Side-chain chemistry of a nanobody against the ATP synthase epsilon chain

A site that mixes nonpolar side chains with charged ones poses a double problem: a binder must shield the former from water without leaving the latter buried and unpaired. The site considered here, on the ATP synthase epsilon chain from Propionibacteriaceae, was of this kind. Its strands carried valine, leucine and phenylalanine alongside serine and glutamate, and its loops added further charges.

Target sequence: MDRAPLEVEVVSADRVVWSGDAINVIARTVEGDIGILPGHEPLLALLVPGVVEVVTADGRSESIAIDGGFISVAHGHVSVLSQMAQPGQEVSLDQARKEASTLEDKALKGQADDDELHHLRIVQAQIRAGEKASAN

Starting nanobody (VHH) sequence: EVQLVESGGGVVQPGGSLRLSCAASGFAVSERNMYWYRQAAGIERELIASILIGSPAIYVDSVKGRFTISRDNSENTMYLQMNSLRAEDTGLYYCATLDRVNRKADFVWGQGTLVTVSS

Computed backbone of the complex, before any changes:
Amino acid sequence: MDRAPLEVEVVSADRVVWSGDAINVIARTVEGDIGILPGHEPLLALLVPGVVEVVTADGRSESIAIDGGFISVAHGHVSVLSQMAQPGQEVSLDQARKEASTLEDKALKGQADDDELHHLRIVQAQIRAGEKASAN
Amino acid sequence: EVQLVESGGGVVQPGGSLRLSCAASGFAVSERNMYWYRQAAGIERELIASILIGSPAIYVDSVKGRFTISRDNSENTMYLQMNSLRAEDTGLYYCATLDRVNRKADFVWGQGTLVTVSS
Repeated sequence: MDRAPLEVEVVSADRVVWSGDAINVIARTVEGDIGILPGHEPLLALLVPGVVEVVTADGRSESIAIDGGFISVAHGHVSVLSQMAQPGQEVSLDQARKEASTLEDKALKGQADDDELHHLRIVQAQIRAGEKASAN
Repeated sequence: EVQLVESGGGVVQPGGSLRLSCAASGFAVSERNMYWYRQAAGIERELIASILIGSPAIYVDSVKGRFTISRDNSENTMYLQMNSLRAEDTGLYYCATLDRVNRKADFVWGQGTLVTVSS
């Protein structure tokens, strides 16, 4: 059954990070992974830090790193709200990998504070999104 | 043309209340996601509340239970009721919605309304 594509927005602290039409949205909620297809029933769920993947109508995949947040589905609309969000295309992989290496070393030595551990999770999600964008 | 105008800001004491208004033109408030953001001096804007199509309102933890977002479709206006205000709530408050042109969306912002909670 062909249905109208999803209208998707990924919104961060002060900008629209991604918008467009999609045939699938994949995200990781606190209760597990979820895939949203056109016609999906209404949903509001909490997201864990990770990657939101948006599959567009032409079959391309867009990956956006997020620091948790919410996903809302209703009436053909999908809204992702996150305080920090970055599309994989915007990630500097060299910079992100250097930063992750530094934070990982501090964490292994028990020297990372809570803010640094939180930042490490964000940087790890950025690397995953950037690697997916580079594979295109 | 999509436009938003905020009003209702002012100076209040801690524990006080204010209701902010976001009057919309060029679209119906019932048909789009709408957002409240705030910006304290020296800090990037932060999203504090959202009213989404077909969903309950969403709040960040720092305002949950104190702020209530709502719409009045007959006045084409979104509101933010702010109760139990604290000094940390001081800032410039913006409403926002998305405007799509050629399948690209960007925020349309109001000009902001200032809330000052003096301690």

Residues are numbered sequentially along each chain, without an antibody numbering scheme. All structures were computed rather than measured, and each substitution was judged by how a structure prediction model scored the interface.

In the starting model, the binder's third complementarity-determining region (CDR3) laid Phe107 against target Val11, Asp14, Arg15 and Val16, while its Arg100 and Arg103 formed salt bridges with target Glu9 and Asp21, respectively. From CDR2, Ile58 covered target Leu44, Phe70 and Leu81, and Ser55 hydrogen-bonded to target Ser72. Asn33 of CDR1 bonded to target Ser79, and the framework made contact through Tyr37, Leu47 and Trp109. This design was the first running best, and each step was made on, and compared with, the running best at that point.

Step 1. Changing Phe107 to Val in CDR3 was predicted to destabilize the complex greatly. The phenyl ring had lain across target Val11, Asp14, Arg15 and Val16, whereas the valine variant could not be placed reliably on the target. Valine is also nonpolar, but it was probably too short to span this patch.

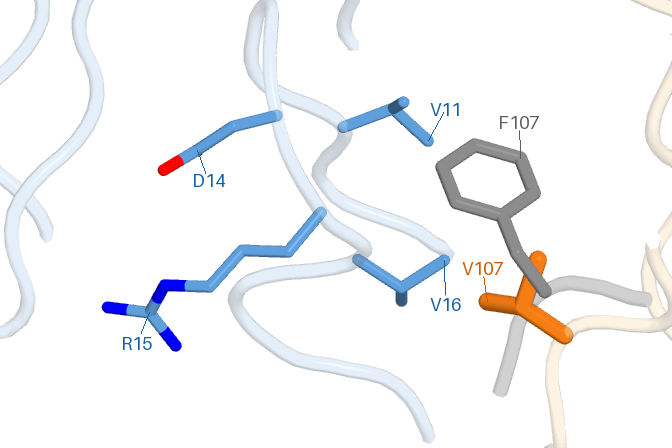
Phe107 to Val, with the old side chain in gray, the new one in orange, and target Val11, Asp14, Arg15 and Val16 in blue. The close-ups each come from a single predicted structure, whose polar contacts are dashed; some don't hold up in repeat predictions, and the text doesn't count them.

Step 2. With Gly54 to Met in CDR2, predicted affinity increased. Glycine, having no side chain, had only grazed target Ala74 and His75, while methionine rested against His75. Its long, flexible thioether chain can adapt to the face of a ring, which plausibly explained the gain. Met54 was carried forward in the new running best.

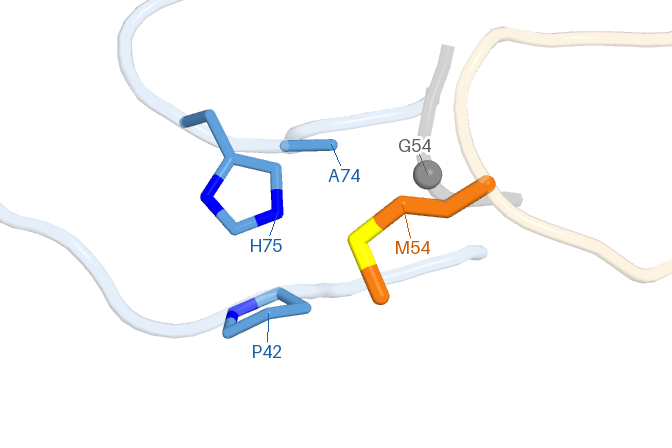
Gly54 to Met, beside target Pro42, Ala74 and His75.

Step 3. The substitution Ile58 to Asp in CDR2 was far inferior by the score. Isoleucine had sat against Leu44 and Phe70 on the target's strands, and no dependable model of the complex emerged without it. A carboxylate in that position would have to shed water with no polar partner in return, a likely cause of the loss.

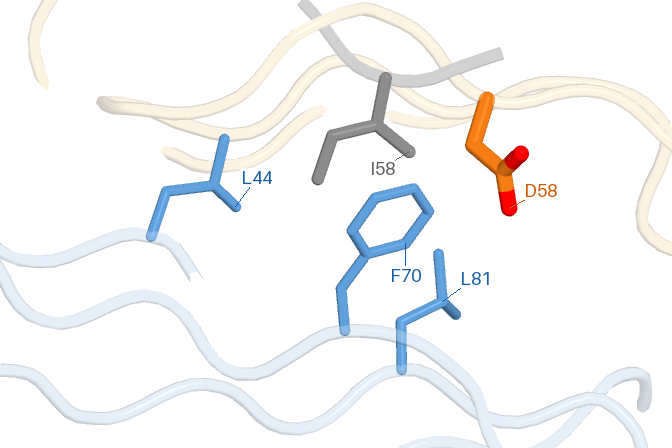
Ile58 to Asp, with target Leu44, Phe70 and Leu81.

Step 4. A variant carrying Ala28 to Thr in CDR1 was predicted to bind more weakly. Neither residue made a persistent contact with the target, so the contacts did not explain this result.

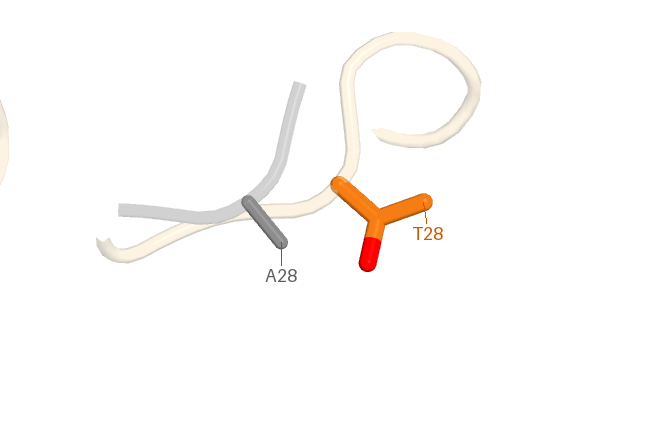
Ala28 to Thr, with no target residue near enough to be drawn.

Step 5. Phe107 to Leu lowered the predicted affinity. In the running best, the ring contacted target Val11, Arg15 and Val16; with leucine, the binding arrangement became uncertain. The penalty was milder than valine's had been in the starting design, suggesting that a longer aliphatic chain made up part of the broad surface of a ring.

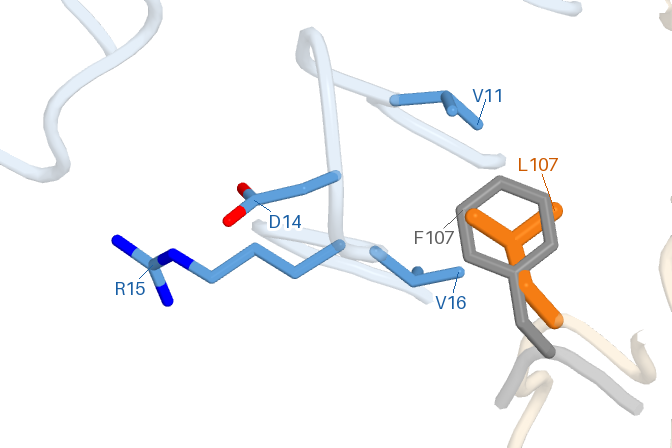
Phe107 to Leu, among target Val11, Asp14, Arg15 and Val16.

Step 6. Changing Met54 to His gave a design that was inferior by the score. Methionine had leaned on target His75, but the histidine variant had no well-defined position on the target. A stiffer, more polar imidazole may have been less able to settle against this loop, and Met54 was retained.

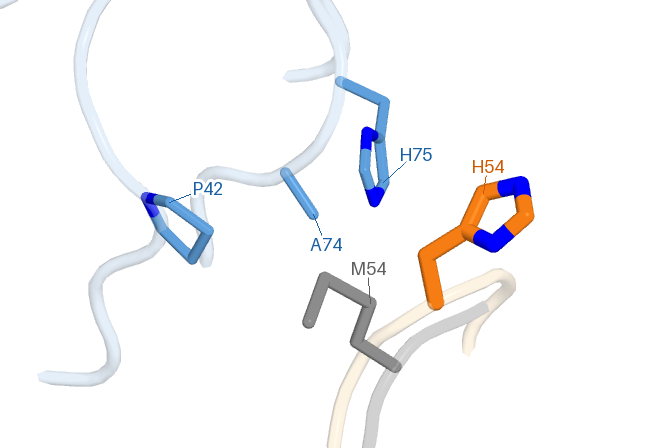
Met54 to His, near target Pro42, Ala74 and His75.

Step 7. Predicted affinity fell sharply with Ala105 to Ile in CDR3. Alanine had hydrogen-bonded through its backbone to target Ser19, and the variant yielded no trustworthy complex. Isoleucine has the same backbone groups, so its bulky, beta-branched side chain presumably hindered the close approach or altered the loop's shape.

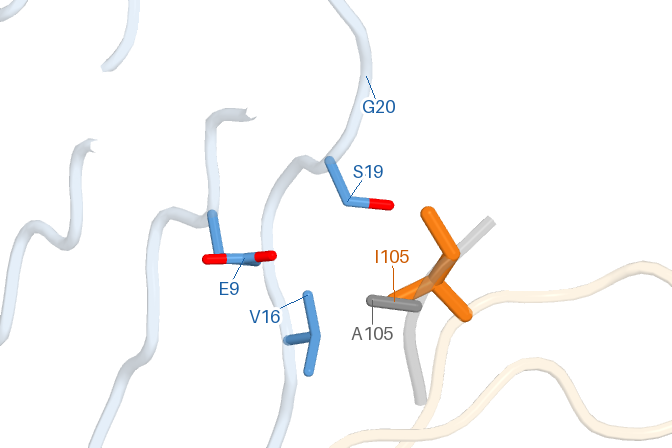
Ala105 to Ile, overlaid on the earlier design's pose, with target Glu9, Val16, Ser19 and Gly20.

Step 8. Leu52 to Ile in CDR2 was predicted to destabilize the complex severely. Leucine had made only glancing contact with target Ser72, yet its isomer left the binder's placement unresolved. So light a contact did not account for the loss. Moving the branch point next to the backbone may have disturbed CDR2 itself.

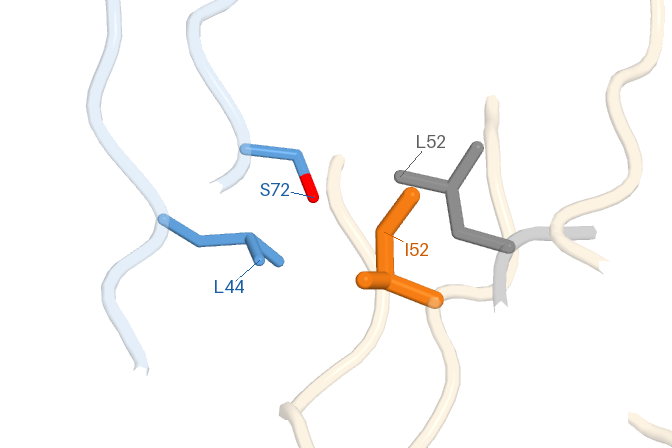
Leu52 to Ile, with target Leu44 and Ser72.

Step 9. After Phe107 was changed to Asp, the nanobody was predicted to bind far more weakly. The ring's packing against target Val11, Arg15 and Val16 gave way to a model too uncertain to interpret. Aspartate offers little surface to the two valines, and any attraction to target Arg15 may have been offset by the neighboring Asp14.

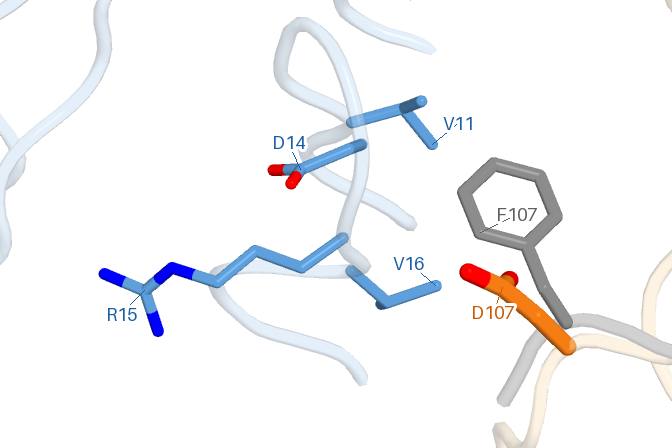
Phe107 to Asp, overlaid on the earlier design's pose, with target Val11, Asp14, Arg15 and Val16.

Step 10. The substitution Leu98 to Ile in CDR3 was inferior by the score. Isoleucine kept leucine's contact with target Glu9 and added one with Val16, but the backbone hydrogen bond from binder Ala105 to target Ser19 disappeared. The rearranged bulk may have shifted the loop, so that a local contact came at the expense of another farther along.

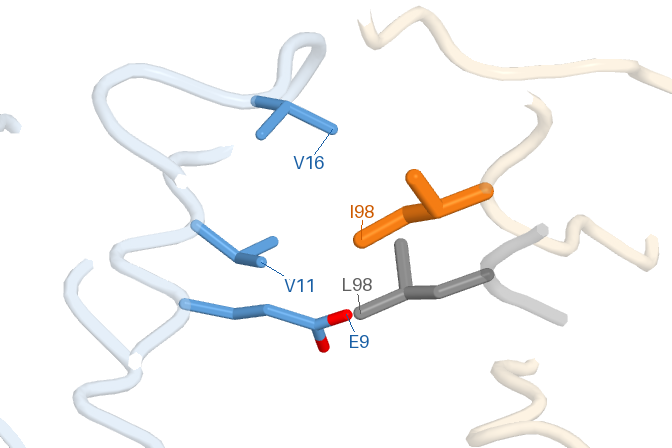
Leu98 to Ile, beside target Glu9, Val11 and Val16.

Step 11. Arg100 to Asn in CDR3 caused a large decrease in predicted affinity. Arginine had formed a salt bridge with target Glu9, and the asparagine variant found no convincing fit. Being shorter and neutral, asparagine may have left that carboxylate poorly compensated in this design, although an effect on the loop's conformation was also possible.

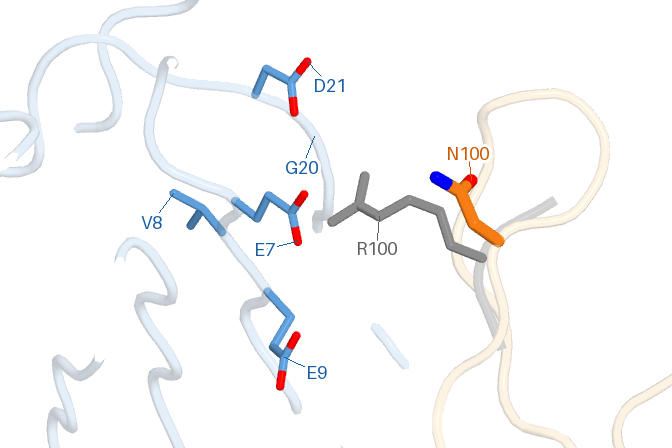
Arg100 to Asn, with target Glu7, Val8, Glu9, Gly20 and Asp21.

Step 12. The variant with Ile58 to Met was predicted to bind much more weakly. Isoleucine's fit against target Leu44 and Phe70 had no reliable counterpart in the new model. Taken with the aspartate result, this suggested that nonpolar character alone was insufficient and that the compact, branched shape mattered too.

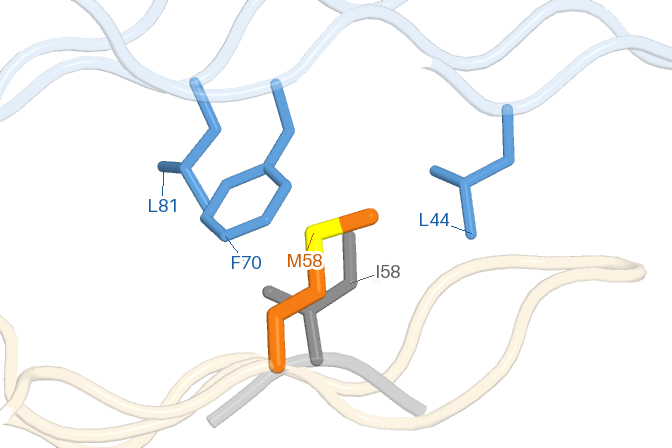
Ile58 to Met, near target Leu44, Phe70 and Leu81.

Step 13. Phe107 to Val, now made in the design carrying Met54, was far inferior by the score. The ring that had covered target Val11, Arg15 and Val16 was gone, and the binding geometry was again in doubt. The gain in CDR2 evidently could not compensate for so small a residue here.

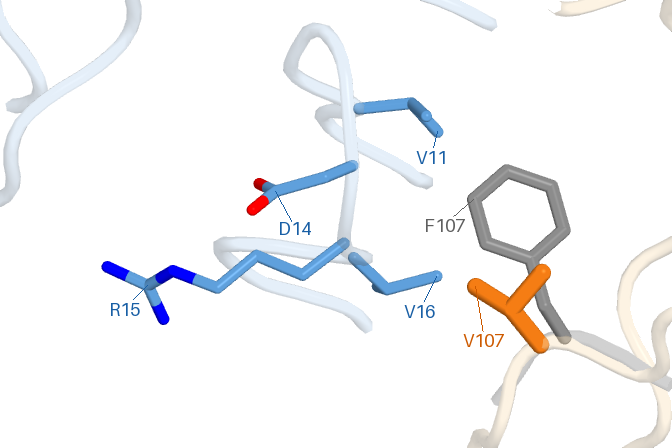
Phe107 to Val, shown with target Val11, Asp14, Arg15 and Val16.

Step 14. Changing Phe107 to Trp decreased the predicted affinity. The indole still lay against target Val11 and Val16 but lost the contact with Arg15. Unlike valine, leucine and aspartate, it preserved a defined complex, which suggested that the patch suited an aromatic ring but accommodated the smaller phenyl group better.

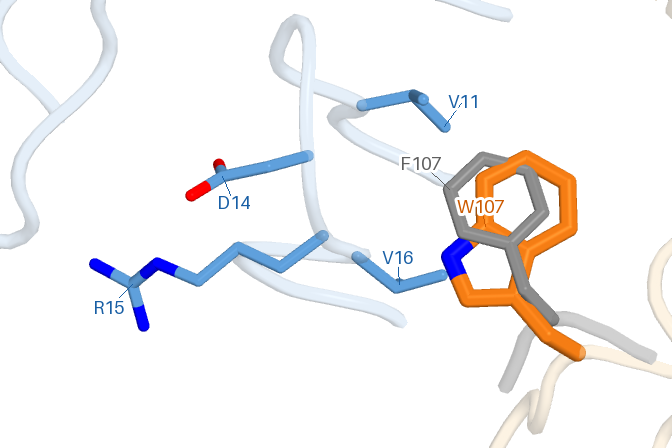
Phe107 to Trp, among target Val11, Asp14, Arg15 and Val16.

Step 15. Leu52 to His was predicted to destabilize the complex. Leucine had merely brushed target Ser72, and the histidine variant could not be positioned with certainty. As with isoleucine, direct contacts explained little, and leucine's shape may instead have supported the surrounding loop.

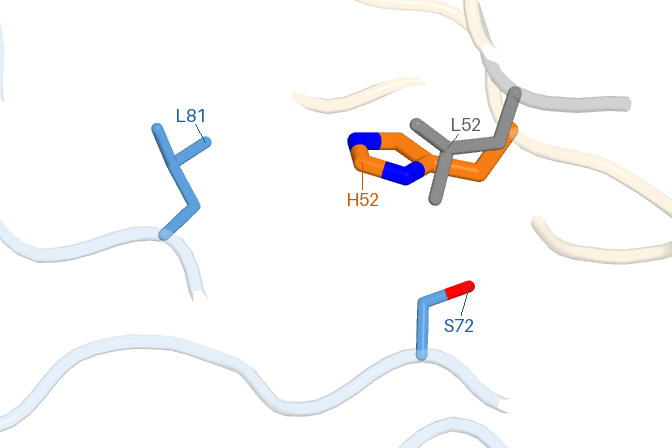
Leu52 to His, with target Ser72 and Leu81.

Step 16. With Asp106 to Val in CDR3, the nanobody was predicted to bind more weakly. Aspartate had lightly touched target Val16, whereas valine made no lasting contact with the target. Placing a nonpolar residue near a nonpolar partner thus did not suffice to make them pack together.

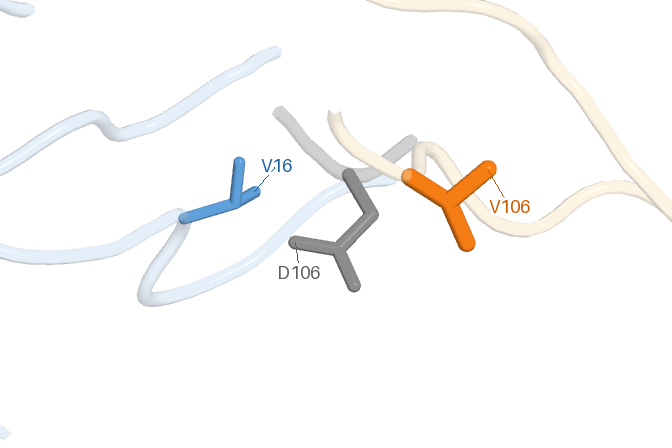
Asp106 to Val, near target Val16.

Step 17. Asp106 to Tyr was inferior by the score. Tyrosine did not maintain aspartate's slight contact with target Val16, although binder Lys104 gained a hydrogen bond to the backbone of target Ser19. Since neither replacement engaged the target, a small, charged residue may have suited the loop better at this position.

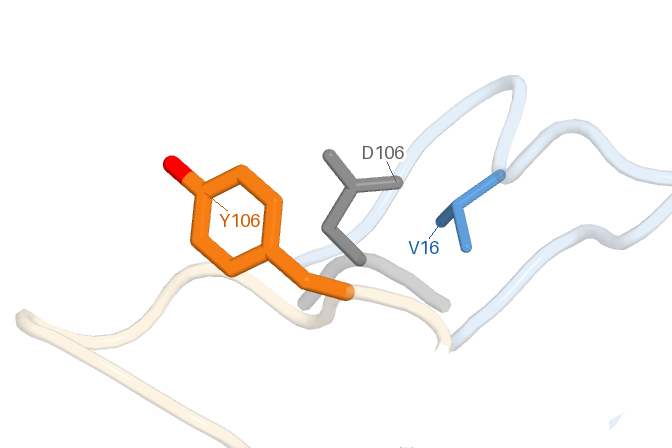
Asp106 to Tyr, near target Val16.

Step 18. The variant with Leu98 to Ala was predicted to bind much more tightly. Leucine had pressed against target Glu9, while alanine only skimmed Glu9 and Val16. Binder Tyr35 now hydrogen-bonded to that glutamate and packed against target Val11 and Leu81, and binder Glu44 no longer lay close to the like charge of target Asp14. In exchange, binder Pro56 lost its contact with target Leu44, and binder Arg100 its salt bridge with Glu9. Leucine, like the equally bulky isoleucine, had probably obstructed Tyr35, whose hydroxyl and ring suited this mixed surface. Ala98 was kept, and the variant became the running best.

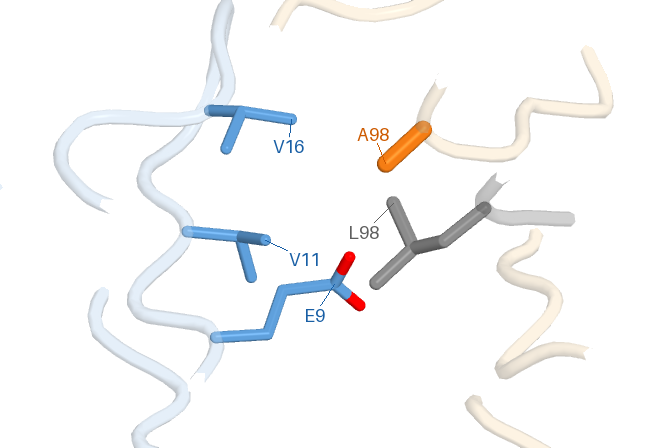
Leu98 to Ala, beside target Glu9, Val11 and Val16.

The best design overall combined Gly54 to Met with Leu98 to Ala. It was far superior to the start by the score, and its interface was predicted with confidence.

Final sequence: EVQLVESGGGVVQPGGSLRLSCAASGFAVSERNMYWYRQAAGIERELIASILIMSPAIYVDSVKGRFTISRDNSENTMYLQMNSLRAEDTGLYYCATADRVNRKADFVWGQGTLVTVSS

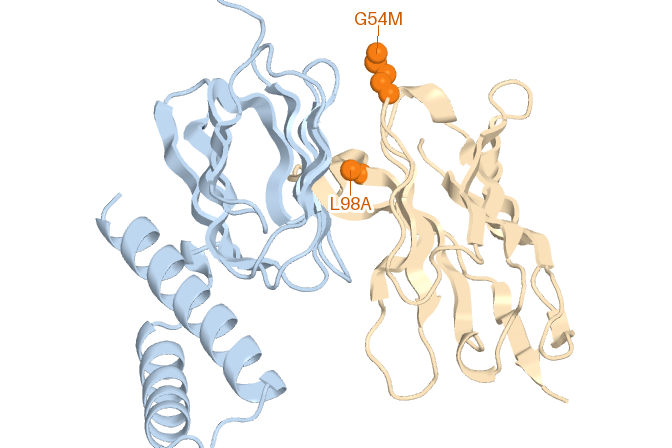
The whole final complex, with the target in pale blue, the binder in pale orange, and the side chains that differ from the start, Met54 and Ala98, as orange spheres.

Against this target, the predictions favored closely fitted nonpolar side chains: phenylalanine at binder position 107 over target Val11, Asp14, Arg15 and Val16, isoleucine at 58 against target Leu44, Phe70 and Leu81, and a flexible methionine at 54 on target His75. They also favored leucine at binder position 52, which in the final model rested on target Ser79. A small residue at 98 appeared to let binder Tyr35 reach the strands, where it joined binder Asn33 in hydrogen-bonding to target Glu9. Binder Asp106 bonded to the backbone of target Val16, while binder Tyr37, Leu47, Ile53, Ser55 and Trp109 supplied further contacts whose importance was not tested.

The predictions disfavored bulk at binder positions 98 and 105, negative charge at 58 or 107, and valine or tyrosine at 106. Arginine was preferred to asparagine at 100, although that comparison was made only while its salt bridge was present. Even conservative exchanges at 52, 58 and 107 lowered the predicted affinity, so the shape of a side chain appeared to matter along with its chemical class.